What makes an antibody Fv fit acetate-CoA ligase: questions and answers, round by round

The target is acetate-CoA ligase from Neisseria shayeganii, possibly one domain of it, and the binder is an antibody Fv with a heavy and a light chain.

Target sequence: MIKVHKDGQYLIVHESTEQGHAKLGWNVVERDLPDEAEAMPLDPHKLGTAALKAELAARQIEVPEGAKKADLVALLEAALAAEGGGHD

Starting design: VH: QVQLKESGPGLVAPSQSLSITCTVSGFSLTNYGVNWVRQPPEKGLEWLGMIWDDGSTEYNSALKSRLSITKDNSKSQVFLKMNSLQTDDTARYYCAMNPYGSNMVYWGQGTLVTVSA VL: NIMMTQSPSSLAVSAGEKVTMSCKSSQSLVRDYYKRNYLAWYQQKPGQSPKLLIYWAKNRYSGVPDRFTGSGSGTDFTLTINSVQTEDLAVYYCHQDKEGPTFGGGTKLEIK

Modelled complex:
Amino acid sequence: MIKVHKDGQYLIVHESTEQGHAKLGWNVVERDLPDEAEAMPLDPHKLGTAALKAELAARQIEVPEGAKKADLVALLEAALAAEGGGHD
Amino acid sequence: QVQLKESGPGLVAPSQSLSITCTVSGFSLTNYGVNWVRQPPEKGLEWLGMIWDDGSTEYNSALKSRLSITKDNSKSQVFLKMNSLQTDDTARYYCAMNPYGSNMVYWGQGTLVTVSA
Amino acid sequence: NIMMTQSPSSLAVSAGEKVTMSCKSSQSLVRDYYKRNYLAWYQQKPGQSPKLLIYWAKNRYSGVPDRFTGSGSGTDFTLTINSVQTEDLAVYYCHQDKEGPTFGGGTKLEIK
């Protein structure tokens, strides 16, 4: 399963549908999700570096050179605030 | 299906080292972290540490000097090493994960390790 | 480290009764940005691995019956079981994952 994002919305879809979703403007934020994955609301403090970079890239946010994990967390938090919060 | 399975030595002598392997399936270690938790018989849960998707580690500060967590992404294996075992290190050792790295949703069955002369 | 203190250490009730149990942290479990309390509750039935019940203090995980209610904020948290069932026999652990994750000592629930 892959997780895709568009305009503050998330879907978990089969990887075979990736091209179809991309044509509709969805960006992949996470790969190799379990088939039975249950999405919890996003929390930047609980993401690994790869997931943080994927979420930022899906939002077209550039990562500064030399950015540490804390910098990635802060960038994603600001982006989520602009989108109306984390859906908790 | 997400699955985790611990494999360990069963019995270890005091002062020796413990090595436990967590074999995972249904997810990639390049995307998700794995936690280690132990439980002594008839006692509570103790978080030991974790390894993140990028290979960075965090440890329980009380145990940090004795712990090492590593992984092999291509084999889908996470390794726990603990040095200088004592009898009070006798416990069931679990590996656990959550796809979002926050709470431990998927747990192995645990493997019992007995430290005895 | 953030210390987690659970009380009582054990209790016994009849099926259908209401149960409350307490978890207290030595520091606030809130992060300013989200106002989330990084407190979870786990259930461990005899011979089983722990199972997530509640995340972020009051959110039931998928498949958890609505008789389980988490409440509290900051440093004081409560797990409530409104009408205890016989299958609720377990040890209940609180867990913080704000900084250096730590478990509470557990509350053992027995059914009379």

Every structure and every outcome below is a computed judgment of interface quality, and no experiment stands behind any of it. Residues are numbered sequentially along each chain shown.

Q: Round 1 makes two replacements in the starting template: heavy D53→L in CDR-H2 and light R31→Y in CDR-L1. How does the pair fare?

A: It is predicted to diminish binding, so the template stays as it was. In the template, heavy D53 rests against target G48, and its side chain hydrogen-bonds to the backbone of T49 and A50. Light R31 lies against H45. With both replaced, the model finds no placement it trusts. A likely reason is that leucine, being nonpolar, cannot supply the aspartate's hydrogen bonds, but light R31→Y changed too and may share the blame.

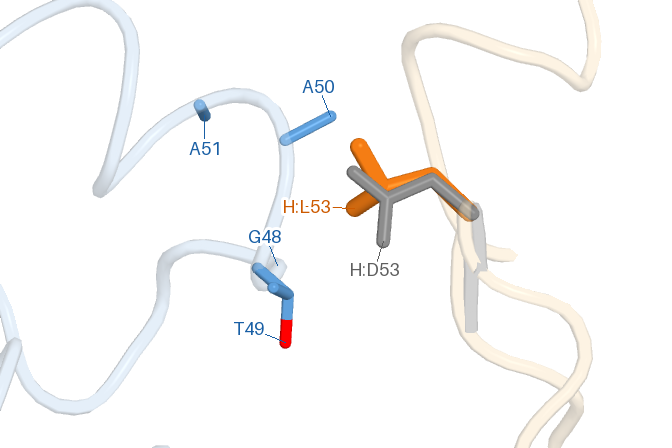
Heavy D53→L near target G48, T49, A50 and A51, with the old side chain gray, the new one orange and the target's residues blue, the variant being laid onto the earlier design's pose. In every panel, a dashed line is a polar contact in that particular model; the description keeps to bonds found in a majority of the models.

Q: Round 2 tries heavy Y32→F in CDR-H1 with light Y61→K in CDR-L2. Does removing a hydroxyl on one chain and adding a positive charge on the other matter?

A: Predicted binding is essentially unchanged, and neither replacement is kept. Heavy Y32 hydrogen-bonds to target E30 and sits against L33; F32 loses that bond but still touches E30. Light Y61 only grazes E38 and M40, whereas K61 forms a salt bridge with E38. Perhaps the new charge pairing offsets the lost hydrogen bond, though the round cannot separate the two.

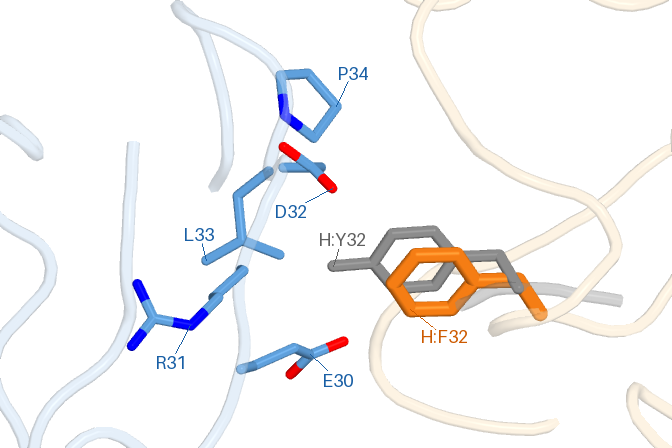
Heavy Y32→F near target E30, R31, D32, L33 and P34.

Q: Round 3 returns to CDR-H2 with heavy D53→M, alongside light Y38→D in CDR-L1. What becomes of the interface?

A: The pair underperforms the template in silico, and the template stands. Heavy D53 again gives up its contact with G48 and its hydrogen bonds to the backbone of T49 and A50. Light Y38 had hydrogen-bonded to D43 and lain against D43 and K46. No reliable placement emerges for the variant. Methionine is nonpolar, like leucine, so it probably cannot replace the aspartate's bonds; how much light Y38→D adds is unknown.

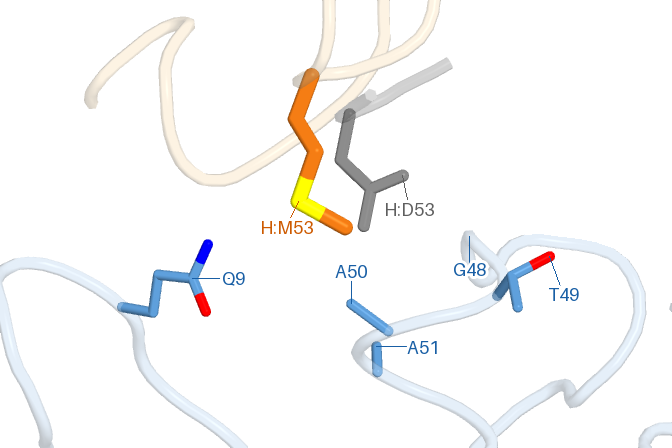
Heavy D53→M near target Q9, G48, T49, A50 and A51.

Q: Round 4 uses a small polar residue, heavy D53→S, and joins it to heavy F27→L in CDR-H1. Does polarity suffice at position 53?

A: Not in this pairing: there is a predicted loss, and the template is unchanged. Heavy F27 merely skims target D32, while D53 holds the G48 to A50 stretch. The model cannot settle the variant against the target. Serine can hydrogen-bond, but it is shorter than aspartate and uncharged, which may leave it unable to do the same job. Heavy F27→L remains a possible contributor.

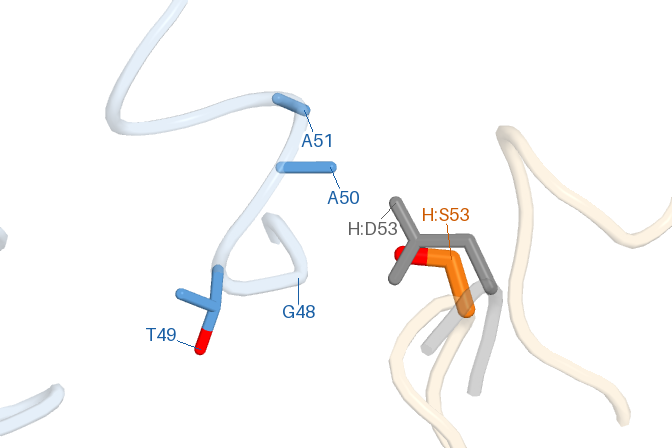
Heavy D53→S near target G48, T49, A50 and A51.

Q: Round 5 moves to CDR-L1, with light D32→G and light Y33→H. What do these neighbors contribute?

A: Predicted binding holds level, and the template is kept. Light D32 has no steady contact to lose. Light Y33 lies against target E77 and A81, and its side chain hydrogen-bonds to the backbone of both; H33 keeps E77, now bonding through its own backbone, and lets A81 go. Nearby, light Y34 picks up a hydrogen bond to the backbone of A81, which may be why the total hardly moves.

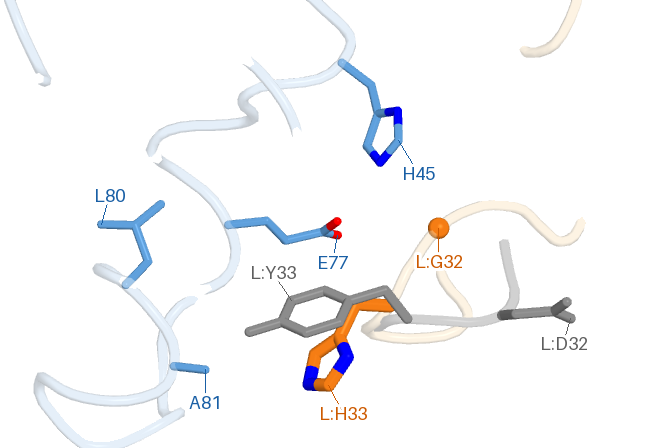
Light Y33→H and light D32→G near target H45, E77, L80 and A81.

Q: Round 6 combines heavy G26→D in CDR-H1 with heavy Y100→R in CDR-H3. Can a long, positively charged side chain find a use here?

A: It finds contacts, but the pair ranks about even with the template and is not adopted. Heavy Y100 makes only glancing contacts, including with E38 and M40. R100 lies against E38, M40 and L42 and hydrogen-bonds to the backbone of M40. Meanwhile the pose shifts, D26 has no steady contact, and heavy D54 loses its hydrogen bond to T49. Gains and losses may simply cancel.

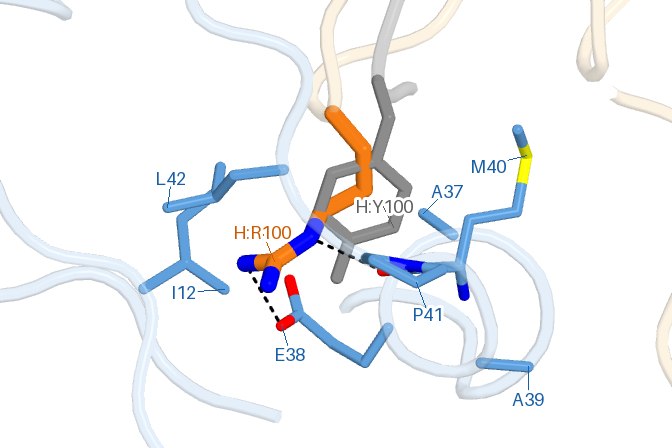
Heavy Y100→R near target I12, A37, E38, A39, M40, P41 and L42.

Q: Round 7 keeps the idea of heavy Y100→R but pairs it with heavy W52→F in CDR-H2. Does the new partner change the result?

A: This pair is predicted to boost binding, and both replacements enter the template. F52 touches only K46, where W52 also reached L47 and G48. R100 now forms a salt bridge with target E30 and lies against L47 and A51. The pose shifts, and heavy V2 gains a hydrogen bond from its own backbone to E36. Opposite charges at R100 and E30 plausibly help, but the credit belongs to the pair.

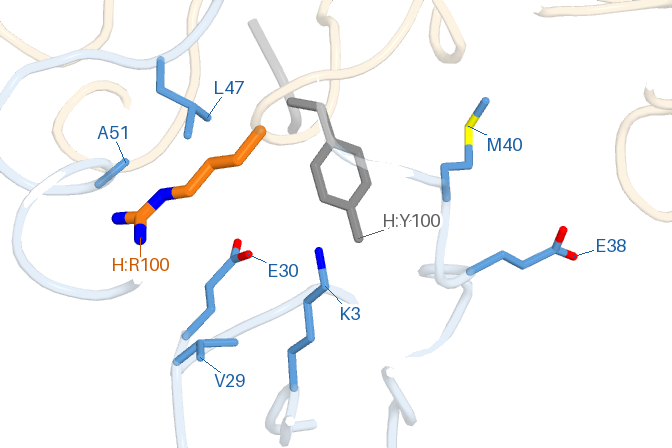
Heavy Y100→R near target K3, V29, E30, E38, M40, L47 and A51.

Q: Round 8 tests heavy Y32→F again, now with light Y38→K. Light Y38 faces an acidic target residue, so how does a lysine do?

A: The variant underperforms in silico, and the template is retained. K38 does form a salt bridge with D43, which Y38 had only packed against. On the heavy chain, F32 loses the hydrogen bond to E30 and turns to L33 and P34, while R100 no longer lies against E30 or L47. The weaker hold around E30 may outweigh the added charge pair, though the contacts do not prove it.

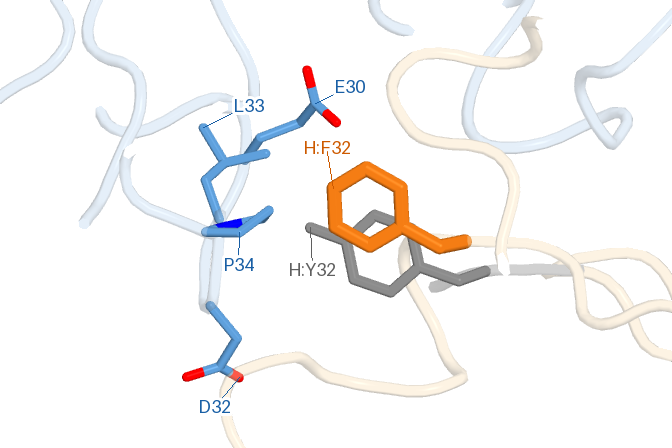
Heavy Y32→F near target E30, D32, L33 and P34.

Q: Round 9 restores the starting residue with heavy R100→Y and adds light R36→V in CDR-L1. Is the arginine needed?

A: Reverting it in this company brings a predicted loss, so R100 stays in the template. R100 has a salt bridge with E30 and lies against L47 and A51; light R36 barely reaches P41, H87 and D88. The model finds no dependable placement for the variant. Uncharged tyrosine cannot form that salt bridge, a likely part of the answer, although light R36→V is not ruled out.

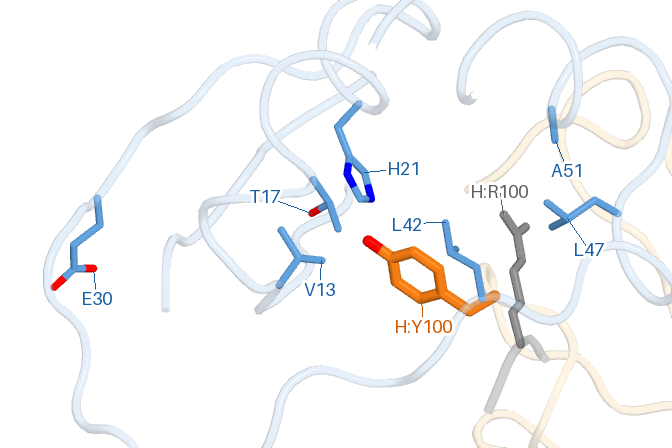
Heavy R100→Y near target V13, T17, H21, E30, L42, L47 and A51.

Q: Round 10 restores the starting tryptophan with heavy F52→W and adds heavy F27→Y. Does the larger ring earn its space?

A: Predicted binding falls, and F52 and F27 both remain. W52 actually covers more of the target, reaching L47 and G48 as well as K46, and heavy D53 regains its bonds to the backbone of T49 and A50. Yet the pose shifts, and heavy V2 loses P34 and E36. The bulkier ring may favor an arrangement that costs contacts elsewhere; Y27, which only grazes I12, cannot be excluded as a factor.

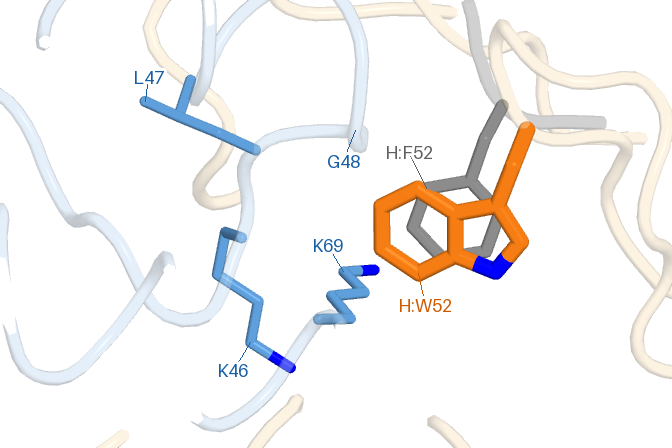
Heavy F52→W near target K46, L47, G48 and K69, with the old binder laid onto the new pose.

Q: Round 11 lengthens the acid with heavy D53→E and swaps a small polar residue for a greasy one, heavy S102→L in CDR-H3. What does the pair do?

A: It outperforms the template in silico, and both replacements are carried forward. D53 was hydrogen-bonding to the backbone of G48; E53 bonds to the backbone of G48 and A51 and rests against both. S102 touched M40, while L102 also covers P41 and D43. Some contacts with E30 and E36 disappear. Glutamate's extra length probably helps it reach A51, but the round does not apportion the gain.

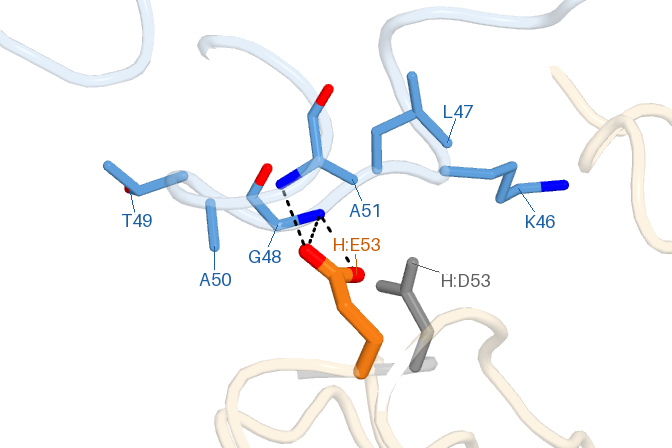
Heavy D53→E near target K46, L47, G48, T49, A50 and A51.

Q: Round 12 changes two neighbors in CDR-L2: light Y61→W and light S62→E. Is there room for more bulk and a negative charge?

A: The result is a large predicted loss, and the template keeps Y61 and S62. Y61 lies against target M40, while S62 has no steady contact in this template. With both changed, no convincing placement is found. Acidic E38 is close to this loop, so a second negative charge may be unwelcome, but the tryptophan could be equally responsible.

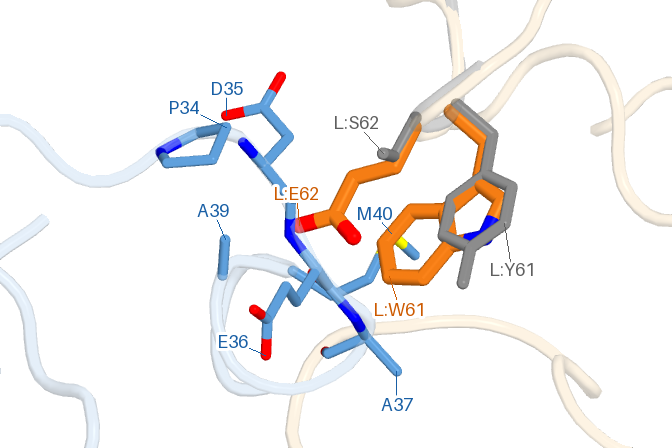
Light Y61→W and light S62→E near target P34, D35, E36, A37, A39 and M40, with the variant laid onto the earlier design's pose.

Q: Round 13 trims the light chain with Y34→N in CDR-L1 and Y55→F in the framework. What happens when a ring and a hydroxyl go?

A: A predicted gain follows, and both replacements join the template. Y34 lay against L80, A81, G85 and G86, whereas N34 only brushes G86 and H87. F55 keeps the same contacts with M40 and P41 that Y55 had. Phenylalanine suits that nonpolar pair, but the listed contacts do not really explain the improvement, since the change at 34 gives some away.

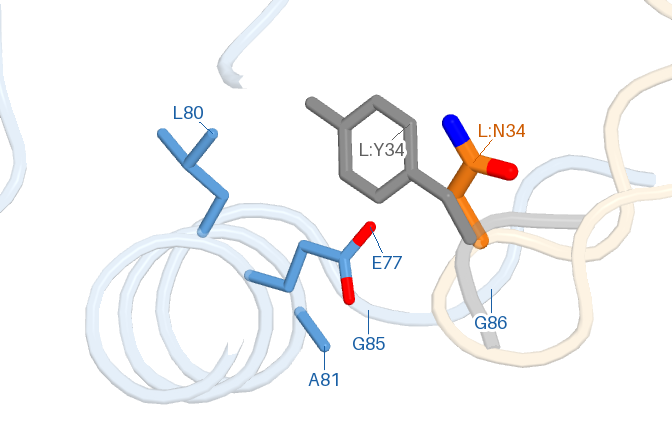
Light Y34→N near target E77, L80, A81, G85 and G86.

Q: Round 14 tries heavy F52→W once more, this time with light Y38→R. How does the updated template take them?

A: Badly, by prediction: the loss is large, and the template does not change. F52 now lies against K46, L47 and G48, and light Y38 just touches D43. The variant has no placement the model trusts. Tryptophan's extra bulk may again be hard to accommodate, but light Y38→R arrives with it, and the contacts cannot divide the damage.

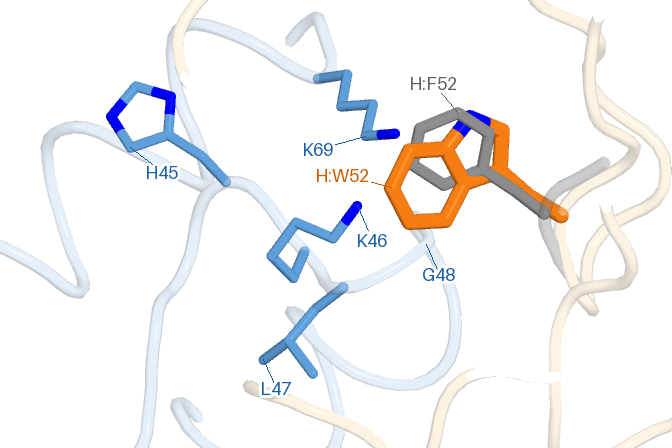
Heavy F52→W near target H45, K46, L47, G48 and K69.

Q: Round 15 strips two side chains away, with heavy R100→G and light F55→G. How much do they carry?

A: Together, a great deal: predicted binding drops sharply, and both side chains are retained. R100 hydrogen-bonds to the backbone of M40 and lies against M40 and L42, despite sitting near the like-charged K3. G100 keeps only a backbone-to-backbone hydrogen bond with D43. G55 loses M40 and P41, and heavy Y32 loses its bond to E30 as the pose shifts. Glycine has no side chain to fill either place, the likeliest reason.

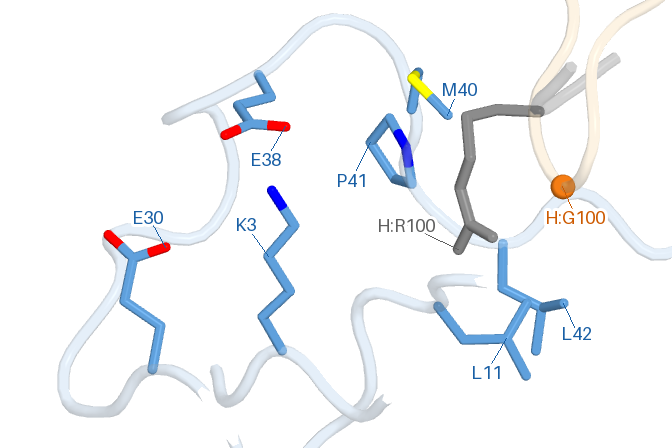
Heavy R100→G near target K3, L11, E30, E38, M40, P41 and L42.

Q: Round 16 pairs heavy R100→Y with light Y61→A. Can an aromatic ring stand in for the arginine now?

A: Not in this combination, which is predicted to diminish binding greatly; the template stands. Y100 moves to L11 and gives up M40, L42 and D43. A61 has no steady contact, where Y61 lay against E38 and M40. The pose shifts, and heavy Y32 trades E30 for Q9. Tyrosine lacks arginine's positive charge and long, flexible chain, which may be why it settles elsewhere, though losing Y61 could matter as much.

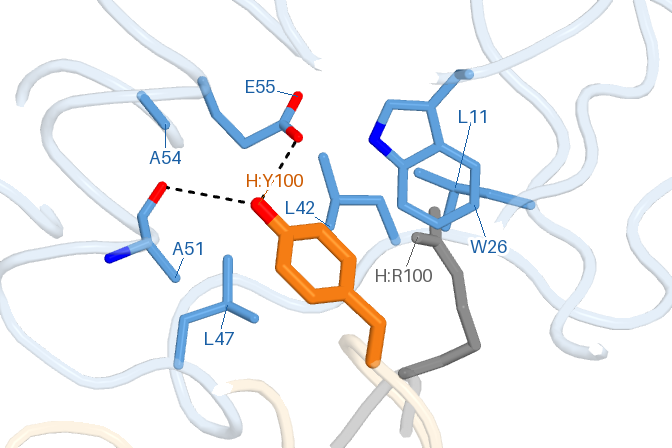
Heavy R100→Y near target L11, W26, L42, L47, A51, A54 and E55, with the old binder laid onto the new pose.

The overall best is therefore the template left by round 13. It carries heavy W52→F, D53→E, Y100→R and S102→L, with light Y34→N and Y55→F, and is predicted to be far better than the start.

Final design: VH: QVQLKESGPGLVAPSQSLSITCTVSGFSLTNYGVNWVRQPPEKGLEWLGMIFEDGSTEYNSALKSRLSITKDNSKSQVFLKMNSLQTDDTARYYCAMNPRGLNMVYWGQGTLVTVSA VL: NIMMTQSPSSLAVSAGEKVTMSCKSSQSLVRDYNKRNYLAWYQQKPGQSPKLLIFWAKNRYSGVPDRFTGSGSGTDFTLTINSVQTEDLAVYYCHQDKEGPTFGGGTKLEIK

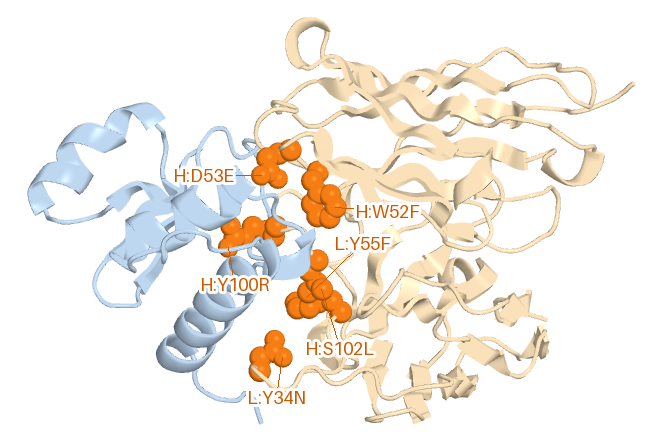
The whole final complex, with the target pale blue, the binder pale orange and the side chains that differ from the start shown as orange spheres.

Q: What does this target want from a binder?

A: The predictions favor a heavy chain that grips the target's K46 to A51 stretch. Position 53 wants an acid long enough to reach backbone: glutamate appears in a winning pair, while leucine, methionine and serine all appear in losing ones. Position 52 favors phenylalanine over tryptophan once R100 is present, since both returns to tryptophan lose, each with a companion change.

In CDR-H3, position 100 favors arginine, which can reach E30 or the backbone of M40. Its benefit depends on context: it is neutral beside heavy G26→D and part of a gain beside W52→F. Removing it later loses every time, again in pairs. Leucine at 102 suits the nonpolar surface of M40 and P41. Tyrosine at heavy 32 is a sensible choice for its bond to E30, though phenylalanine is tolerated once.

On the light chain, an aromatic residue at 55 covers M40 and P41, and tyrosine at 61 covers E38 and M40. Lysine at 61 is tolerated in the starting design; tryptophan and alanine appear only in large losses. Keeping tyrosine at 38 is prudent, because aspartate, lysine and arginine all accompany losses, even though it makes little contact in the later template. Asparagine at 34 belongs to a winning pair, for reasons the contacts leave open.

What to avoid, as far as these predictions go, is a nonpolar or shortened side chain at heavy 53, glycine or tyrosine at heavy 100 once the arginine is settled, and the paired change to tryptophan and glutamate at light 61 and 62. More contact is not automatically better: the tryptophan at heavy 52 touches more of the target and still ranks lower, so the whole pose deserves as much attention as any single residue.